# Substitutions in an antibody Fv designed against NapD

The target is the NapA signal peptide-binding chaperone NapD from Planctomycetota.

Target sequence: MPISGLVITFDQTFDDVGETIAMLRSEPTIEIGARDEQQCAIVVDTPSKADDKKIYQWVQDLPGVASIQIAFVGFDDEAIADSSSTTDSAD

Starting heavy (HC) and light (LC) chains, each numbered sequentially: VH: QVQLVQSGAEVKKPGASVKVSCKASGYTFTDSNINWVRQAPGQGLEWMGWIDPEYGVTNYAQKVQGRVTMTADTSTSTAYMDLRSLRSDDTAVYYCARLGTGLRRRAIDVWGQGTTVTVSS VL: DIVMTQTPLSLSVTPGQPASISCKSSQSAETPFGVNALYWYLQKPGQPPQLLIYKASNRASGVPDRFSGSGSGTDFTLKISRVEAEDVGIYYCMQGIGMQYTFGQGTKVEIK

Modelled complex:
Amino acid sequence: MPISGLVITFDQTFDDVGETIAMLRSEPTIEIGARDEQQCAIVVDTPSKADDKKIYQWVQDLPGVASIQIAFVGFDDEAIADSSSTTDSAD
Amino acid sequence: QVQLVQSGAEVKKPGASVKVSCKASGYTFTDSNINWVRQAPGQGLEWMGWIDPEYGVTNYAQKVQGRVTMTADTSTSTAYMDLRSLRSDDTAVYYCARLGTGLRRRAIDVWGQGTTVTVSS
Amino acid sequence: DIVMTQTPLSLSVTPGQPASISCKSSQSAETPFGVNALYWYLQKPGQPPQLLIYKASNRASGVPDRFSGSGSGTDFTLKISRVEAEDVGIYYCMQGIGMQYTFGQGTKVEIK
């Protein structure tokens, strides 16, 4: 299952960054990371490579998104899933 | 420890307004939406809306659209819900609750203690 | 408008016996990205709700493994393999689609 790090760059003239951030926050596969006025880092965790491609395209089409840079791509270990991974992460 | 602490109980007359506060601590207030959920006596939970404290973006449930305003004060880490033109059927416990952080958790996870609002003539 | 329908609305269980709660949504809780935005909460008497299950089947921190969630799309189930006295309360499913949240009407679980 892929975990992808993306850096979103917003169009410099776009005024409604907060609306696009709200859309990102509403998506259960996305965690928002470091950001400034022009860029927003996100982490995306989907069940499959096909779903990872779908969400990449969806993010690219969000209002005000000028570009996306892929910072990393990784995978969850399937052995962790076998051990019942319901223990929480301390946040 | 993540905590949401709400203002005290309110008694109001029909037509008045109420403003409930929700003070956050134990996390970065601007990282997470604050949701408002109410529960009438003996009834289920009803989502009212959320606010993104960083940008002030709000989304309200259709049933309360036009009567509710949600705001946030980042300098005090406090969210507010203002409900106007109160009716007797607005009598409820009002909860604030945050959207959880962390990749595996994307859920409303921490709730305030609730604020009882009674609307009676 | 999304409607979440829970059945049964009330459930009386002999201690140690299983319980099962159904939640049906009028619209799919599955996002286009393969995740079910479906959640279960327990509201114990006199307390605010607490999260039990997130993303249909994942137990929240500290939730005993006798609780399990399953289902996808429009049909979801919460199961308690052996009901204990501390499990008494009202169980709610919740859907988080379209930047909105919708609760089911609740299922009251009691010990007989």

All structures and binding outcomes here are in silico predictions from a model of the interface, not measurements.

## The heavy-chain loops and the interface margin

Trial 1 introduces HC Y55Q+V57A+T101R+L103V. HC Tyr55 and Val57 cover target Val17, Gly18, Glu19 and Ile21, while HC Thr101 grazes target Glu31 and HC Leu103 rests on target Glu31 and Val43. Predicted affinity decreases sharply. No reliable complex emerges, possibly because nonpolar surface shrinks in two loops at once.

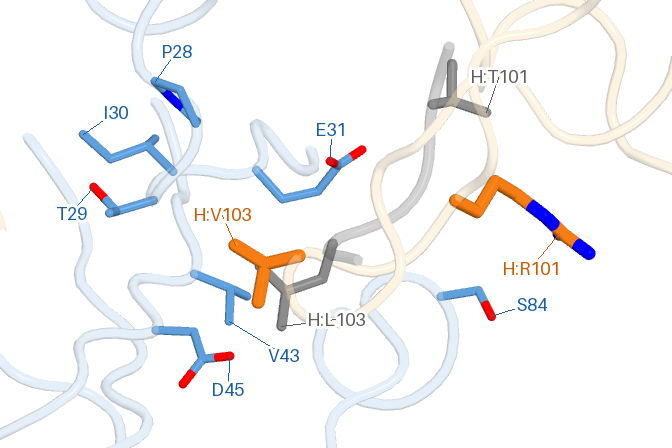
HC L103V+T101R near target Glu31 and Val43, with old side chains gray, new ones orange and target residues blue. In every panel, a dashed line is a polar contact in that particular model; some don't hold up in repeat predictions, and the text doesn't count them.

Trial 2 makes LC R59K, at a position without persistent target contact. Predicted affinity is essentially unchanged, and the starting design is kept. Lysine also makes no lasting contact and retains the charge, which probably explains the tolerance.

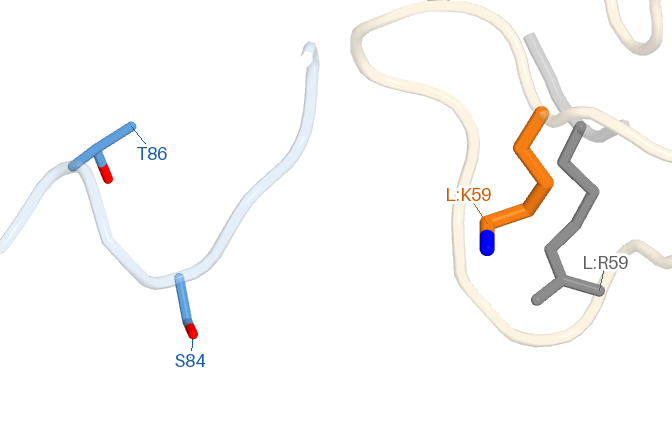
LC R59K with target Ser84 and Thr86.

Trial 3 combines HC T101S+R104T with LC G34V+Y39R. HC Arg104 forms a salt bridge with target Asp45, whereas the other three only brush the target. The variant strongly underperforms in silico. Its placement is uncertain, but losing the charge pair or crowding the margin could contribute.

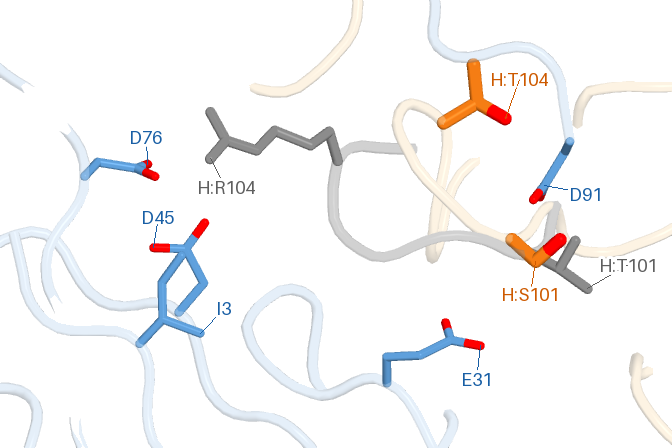
HC R104T+T101S, overlaid on the earlier pose, with target Glu31 and Asp45.

## Around target Arg25 and Pro28

Trial 4 tests HC N33H, replacing an asparagine that hydrogen-bonds to target Arg25. The substitution is predicted to strengthen binding and is carried forward. Histidine hydrogen-bonds to the backbone of target Ala22 and lies against Ala22, Arg25 and Ser26. Nearby, the HC Asp31 backbone gains a hydrogen bond to target Arg25, and HC Tyr55 gains one to target Arg35. A compact polar ring probably suits this helix because it both covers the surface and bonds to it.

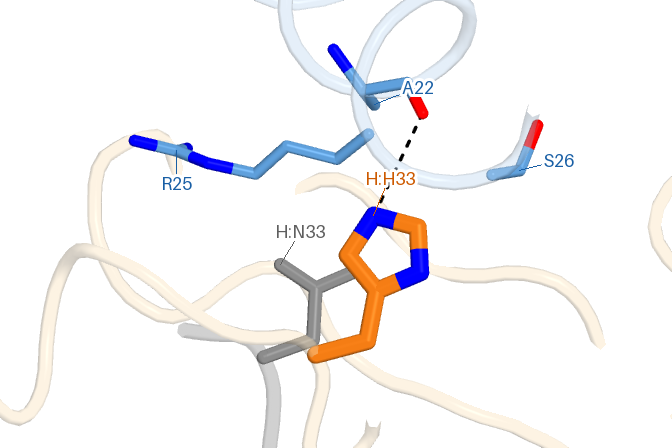
HC N33H with target Ala22, Arg25 and Ser26.

Trial 5 applies HC D52S+L99I+R106Y and LC V35Y. HC Asp52 pairs with target Arg25, which HC Leu99 grazes. HC Arg106 bonds to the backbone of target Arg25 and Ile30 and covers Pro28, while LC Val35 touches target Thr29 and Pro47. The set is predicted to destabilize the complex severely. The Asp52 salt bridge and Arg106 hydrogen bonds disappear, and both new tyrosines contact target Pro28 as LC Lys55 loses it. These losses apparently outweigh a new bond from LC Tyr35 to target Glu27.

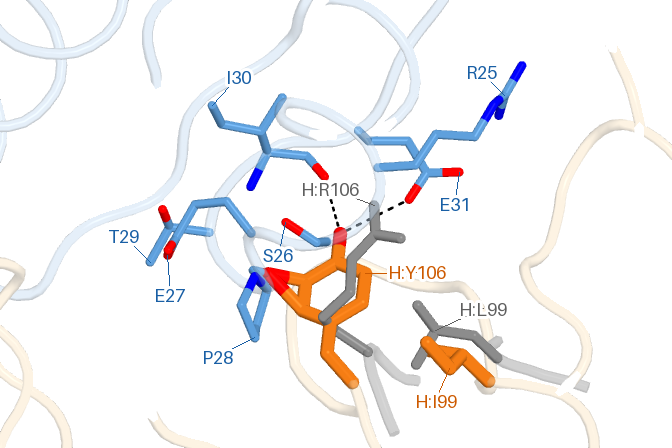
HC R106Y+L99I with target Arg25, Pro28 and Ile30.

Trial 6 makes HC D52W+T101N+L103K and LC Y39I. Besides two marginal residues, this replaces HC Asp52, the partner of target Arg25, and HC Leu103, which lies across target Ile30, Glu31, Val43 and Asp45. Predicted affinity decreases steeply. No dependable pose remains, and the lost salt bridge and leucine packing are both plausible causes.

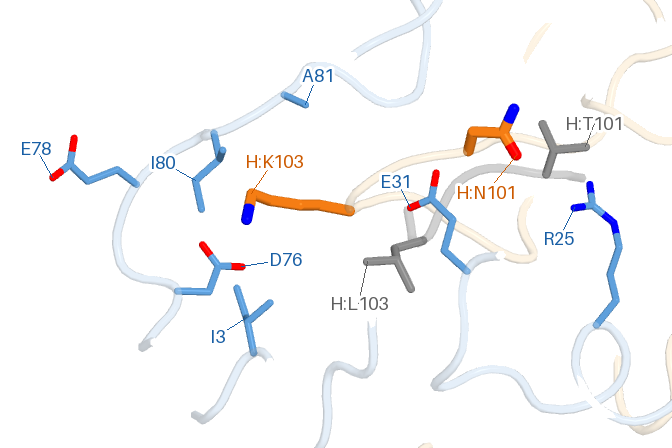
HC L103K+T101N with target Arg25, Glu31 and Asp76.

Trial 7 tests LC F33V, where phenylalanine sits against target Glu27, Lys54, Ile55 and Trp58. The variant underperforms the best design so far in silico. Valine keeps target Ile55 and Trp58 and adds Thr29 but loses Glu27 and Lys54, and LC Lys55 no longer bonds to target Pro28. The broader aromatic ring seems better able to bridge the target's loop and helix.

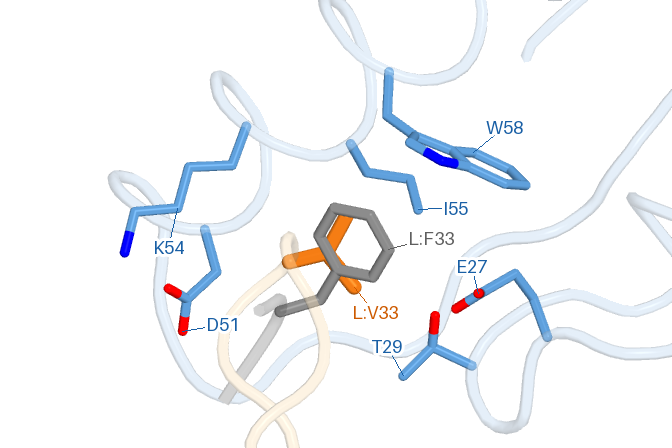
LC F33V with target Glu27, Lys54, Ile55 and Trp58.

Trial 8 makes HC R106L alone, replacing the arginine that covers target Pro28 and bonds to the nearby backbone. This is predicted to weaken binding greatly. The model cannot place the variant reliably, suggesting that a branched aliphatic side chain cannot stand in for arginine's flat, hydrogen-bonding tip.

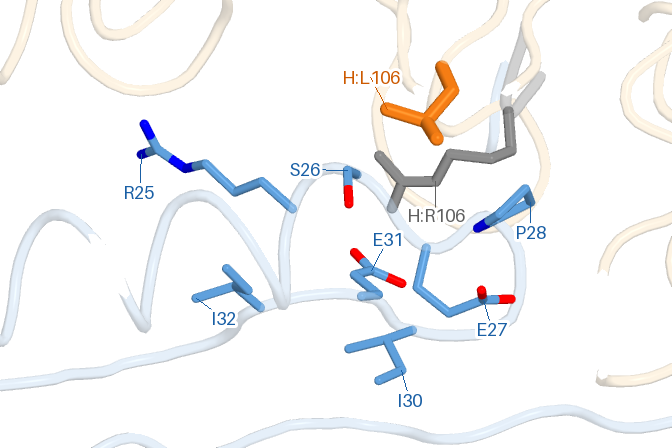
HC R106L with target Arg25, Pro28 and Ile30.

Trial 9 tests HC D52F, where aspartate touches target Ala22 and pairs with Arg25. A large decrease in predicted affinity follows. No convincing pose is found; phenylalanine probably adds awkward bulk while removing a countercharge for the arginine.

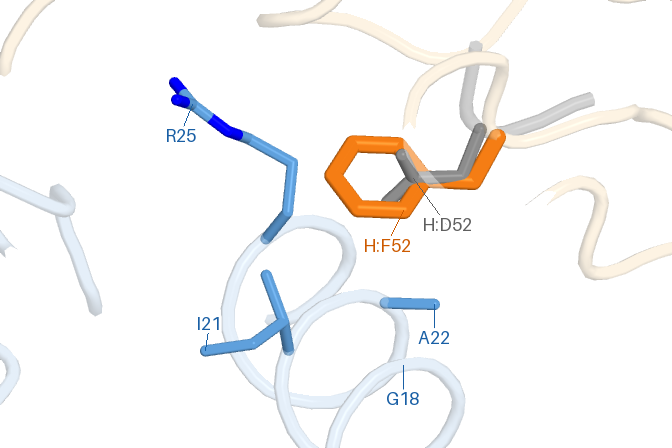
HC D52F with target Ile21, Ala22 and Arg25.

## The target helix, loop and adjoining strands

Trial 10 introduces HC H33F+D52Y+L103I+R106F. HC His33 and Asp52 hold target Ala22 and Arg25, HC Leu103 covers the strands, and HC Arg106 engages the Pro28 loop. Predicted affinity decreases. HC Phe33 lacks histidine's backbone bond, and HC Tyr52 offers target Arg25 a hydrogen bond instead of a salt bridge. HC Ile103 still covers the strands and HC Phe106 spans target Ser26 to Pro28, so the cost may lie mainly at the helix.

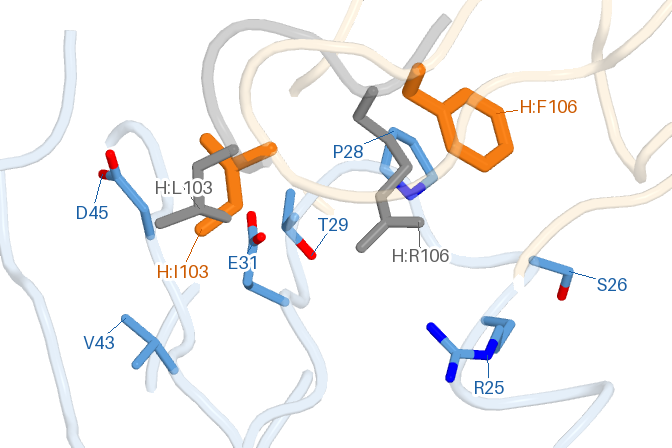
HC L103I+R106F with target Ser26, Pro28, Glu31 and Val43.

Trial 11 combines HC G100N+R106F with LC A37V+M99Q. HC Gly100 and LC Ala37 have no stable contacts, HC Arg106 bonds to the target backbone around Pro28, and LC Met99 touches target Met23 and Ser26. The variant outperforms in silico and becomes the best design so far. HC Phe106 lies along target Arg25 to Pro28, LC Val37 reaches Pro28, and LC Gln99 hydrogen-bonds to target Ser26; HC Asn100 stays out of steady contact. Closer packing around the proline and a polar partner for the serine may both help, although no substitution is isolated.

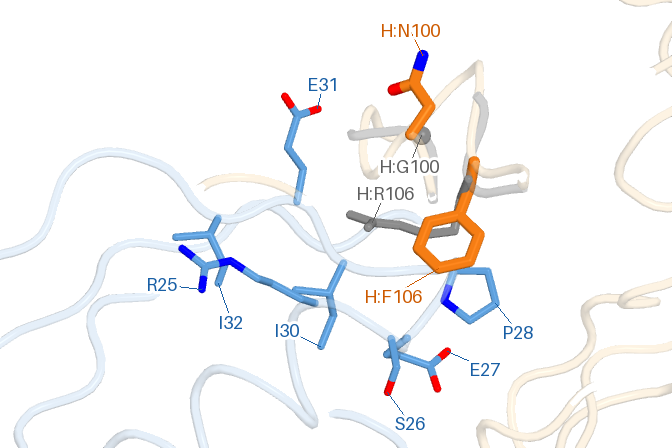
HC R106F+G100N with target Arg25, Ser26, Glu27 and Pro28.

Trial 12 applies HC H33N+F106R and LC V37A+Q99M, restoring starting residues at positions that contact target Ala22 and Arg25 to Pro28. The reversions are predicted to weaken binding markedly. HC Arg106 recovers its backbone bonds, but HC Asn33 and LC Ala37 hardly reach the target, and the bond to target Ser26 is gone. HC Asn100, the only remaining change from the start, appears insufficient to preserve the gains.

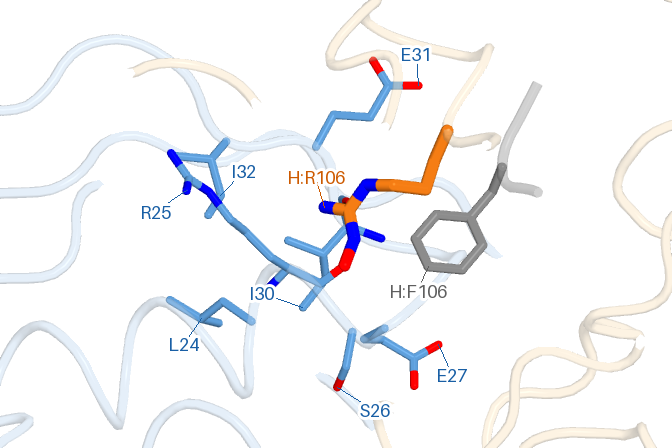
HC F106R with target Arg25, Ser26 and Ile30.

Trial 13 makes HC D31Y+H33V+L103S and LC P32R. The HC Asp31 backbone bonds to target Arg25, HC His33 and Leu103 cover the helix and strands, and LC Pro32 skims target Asp51 and Lys54. The variant underperforms by a wide margin in silico. All three HC positions lose most or all contact, which a new contact between LC Arg32 and target Trp58 apparently cannot offset.

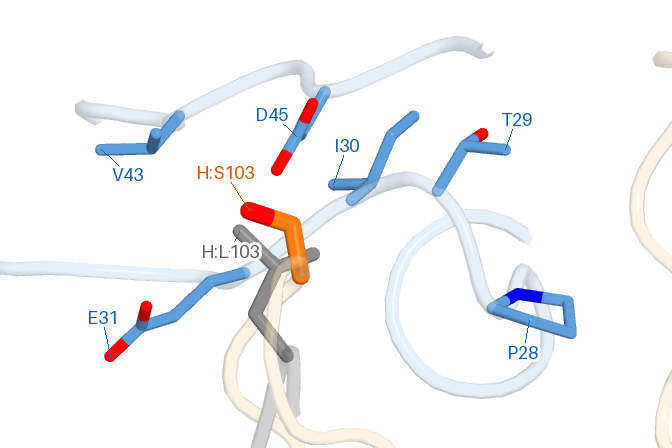
HC L103S with target Ile30, Glu31, Val43 and Asp45.

Trial 14 tests HC D52I+R104H+F106W with LC G34Y. HC Asp52 pairs with target Arg25, and HC Arg104 with target Asp45 and Asp76. HC Phe106 covers the Pro28 loop, and LC Gly34 grazes target Pro47 and Asp51. These changes are predicted to destabilize the complex greatly. The pose is unresolved, perhaps because salt bridges are removed while bulk is added.

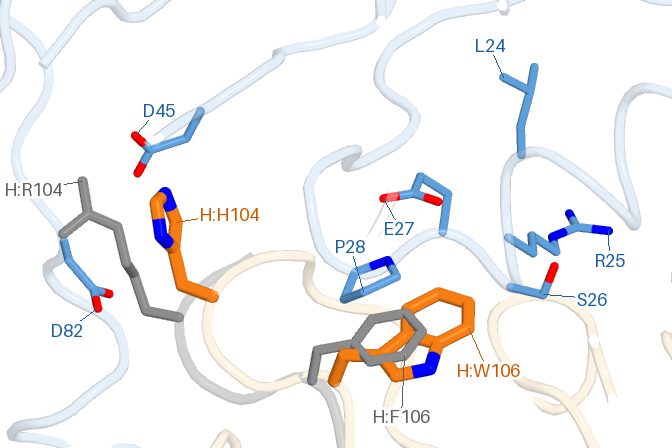
HC F106W+R104H, overlaid on the earlier pose, with target Pro28 and Asp45.

## The heavy-chain face around target Ile21 and Arg35

Trial 15 introduces HC Y55N+V57T+L99F+F106I. HC Tyr55 and Val57 cover the helix around target Gly18, with the tyrosine also bonding to Arg35. HC Leu99 brushes target Arg25 and Ser26, and HC Phe106 covers the adjoining loop. Predicted affinity decreases drastically. The new contacts cannot be assigned, but smaller polar residues may cover the helix poorly, and isoleucine lacks phenylalanine's flat face.

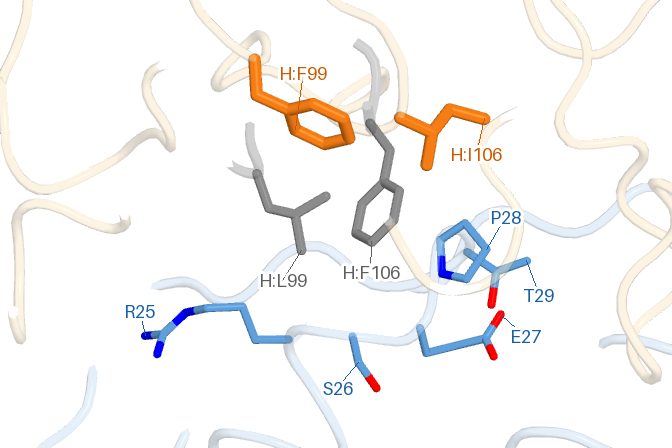
HC F106I+L99F with target Arg25, Ser26 and Pro28.

Trial 16 applies HC H33W+D52F+E54D+L103K. The first three positions surround target Arg25, HC Glu54 also pairs with target Arg35, and HC Leu103 covers the strands. The variant heavily underperforms in silico. It has no trustworthy pose, as with D52F alone, so that substitution could be enough to explain the result.

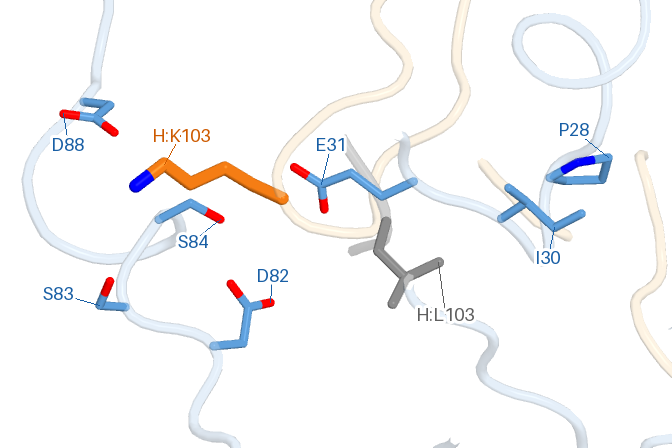
HC L103K, overlaid on the earlier pose, with target Pro28, Ile30 and Glu31.

Trial 17 makes HC S32H+Y55F+R105N+A107G. Only Tyr55 has steady contacts, touching target Val17, Gly18 and Ile21 and bonding to Arg35. The set is predicted to stabilize the complex, and all four substitutions are kept. HC Phe55 rests against target Gly18, Ile21 and Arg35 without the hydrogen bond, the other three make no lasting contact, and HC Arg104 loses its salt bridge to target Asp76. These contacts do not explain the gain; altered loop shape is one possibility.

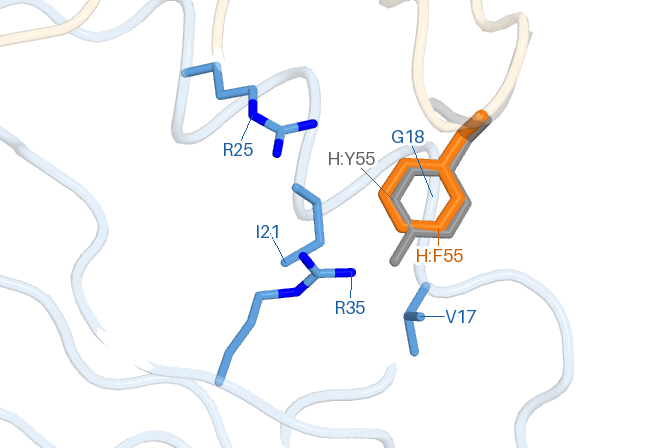
HC Y55F with target Gly18, Ile21 and Arg35.

Trial 18 combines HC H33F+D52Y+F106W with LC G98N. HC His33 and Asp52 hold target Ala22 and Arg25, HC Phe106 spans target Ser26 to Pro28, and LC Gly98 has no persistent contact. The combination is predicted to weaken binding severely. HC Phe33 and Tyr52 still cover the helix, but the bond to target Ala22 is lost, as are the salt bridges from HC positions 52 and 54 to Arg25. HC Trp106 retains only target Pro28. Larger rings seem unable to replace the polar network.

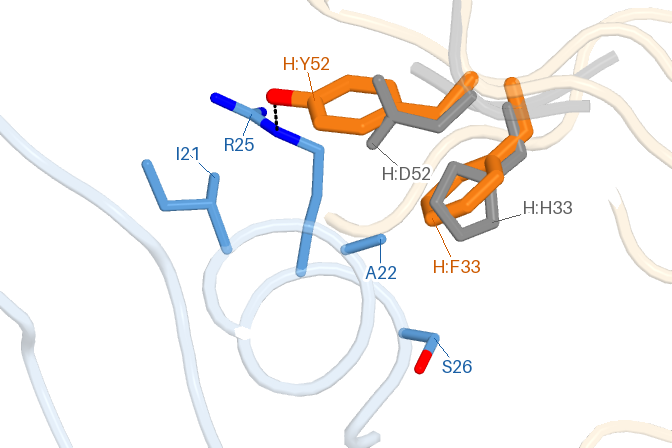
HC H33F+D52Y with target Ile21, Ala22, Arg25 and Ser26.

## The whole interface

The best design overall comes from trial 17 and far outperforms the start in silico, with a confidently modelled interface. It carries HC S32H+N33H+Y55F+G100N+R105N+R106F+A107G and LC A37V+M99Q.

Final sequence: VH: QVQLVQSGAEVKKPGASVKVSCKASGYTFTDHHINWVRQAPGQGLEWMGWIDPEFGVTNYAQKVQGRVTMTADTSTSTAYMDLRSLRSDDTAVYYCARLNTGLRNFGIDVWGQGTTVTVSS VL: DIVMTQTPLSLSVTPGQPASISCKSSQSAETPFGVNVLYWYLQKPGQPPQLLIYKASNRASGVPDRFSGSGSGTDFTLKISRVEAEDVGIYYCMQGIGQQYTFGQGTKVEIK

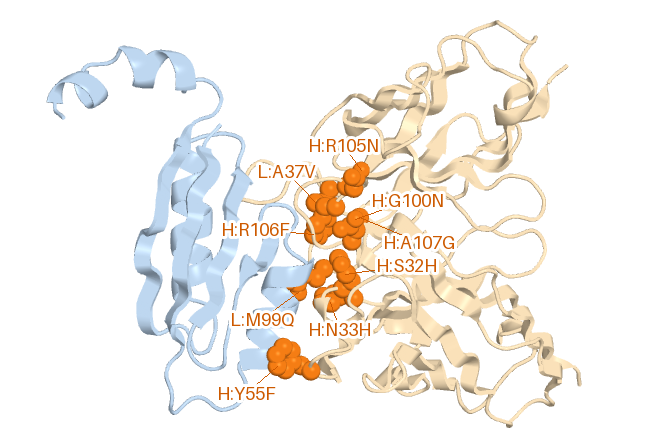
The final complex, with the target pale blue, the binder pale orange and side chains that differ from the start as orange spheres.

The predictions favor an acidic cluster around target Arg25, supplied by HC Asp31, Asp52 and Glu54, with a compact hydrogen-bonding histidine at HC 33. They also favor an aromatic ring at LC 33 against target Lys54, Ile55 and Trp58. Single substitutions support HC His33, HC Asp52 and LC Phe33 directly.

The remaining preferences rest mainly on combined substitutions. Around target Pro28, the predictions favor phenylalanine at HC 106 together with valine at LC 37 and a glutamine at LC 99 for target Ser26. They also favor nonpolar coverage of the helix by HC 55 and 57, and a leucine-sized side chain at HC 103 over the strands. They argue against trading the charge at HC 52 for bulk, placing a branched aliphatic residue at HC 106, or shrinking LC 33, and more tentatively against tryptophan at HC 106 or a small or charged residue at HC 103.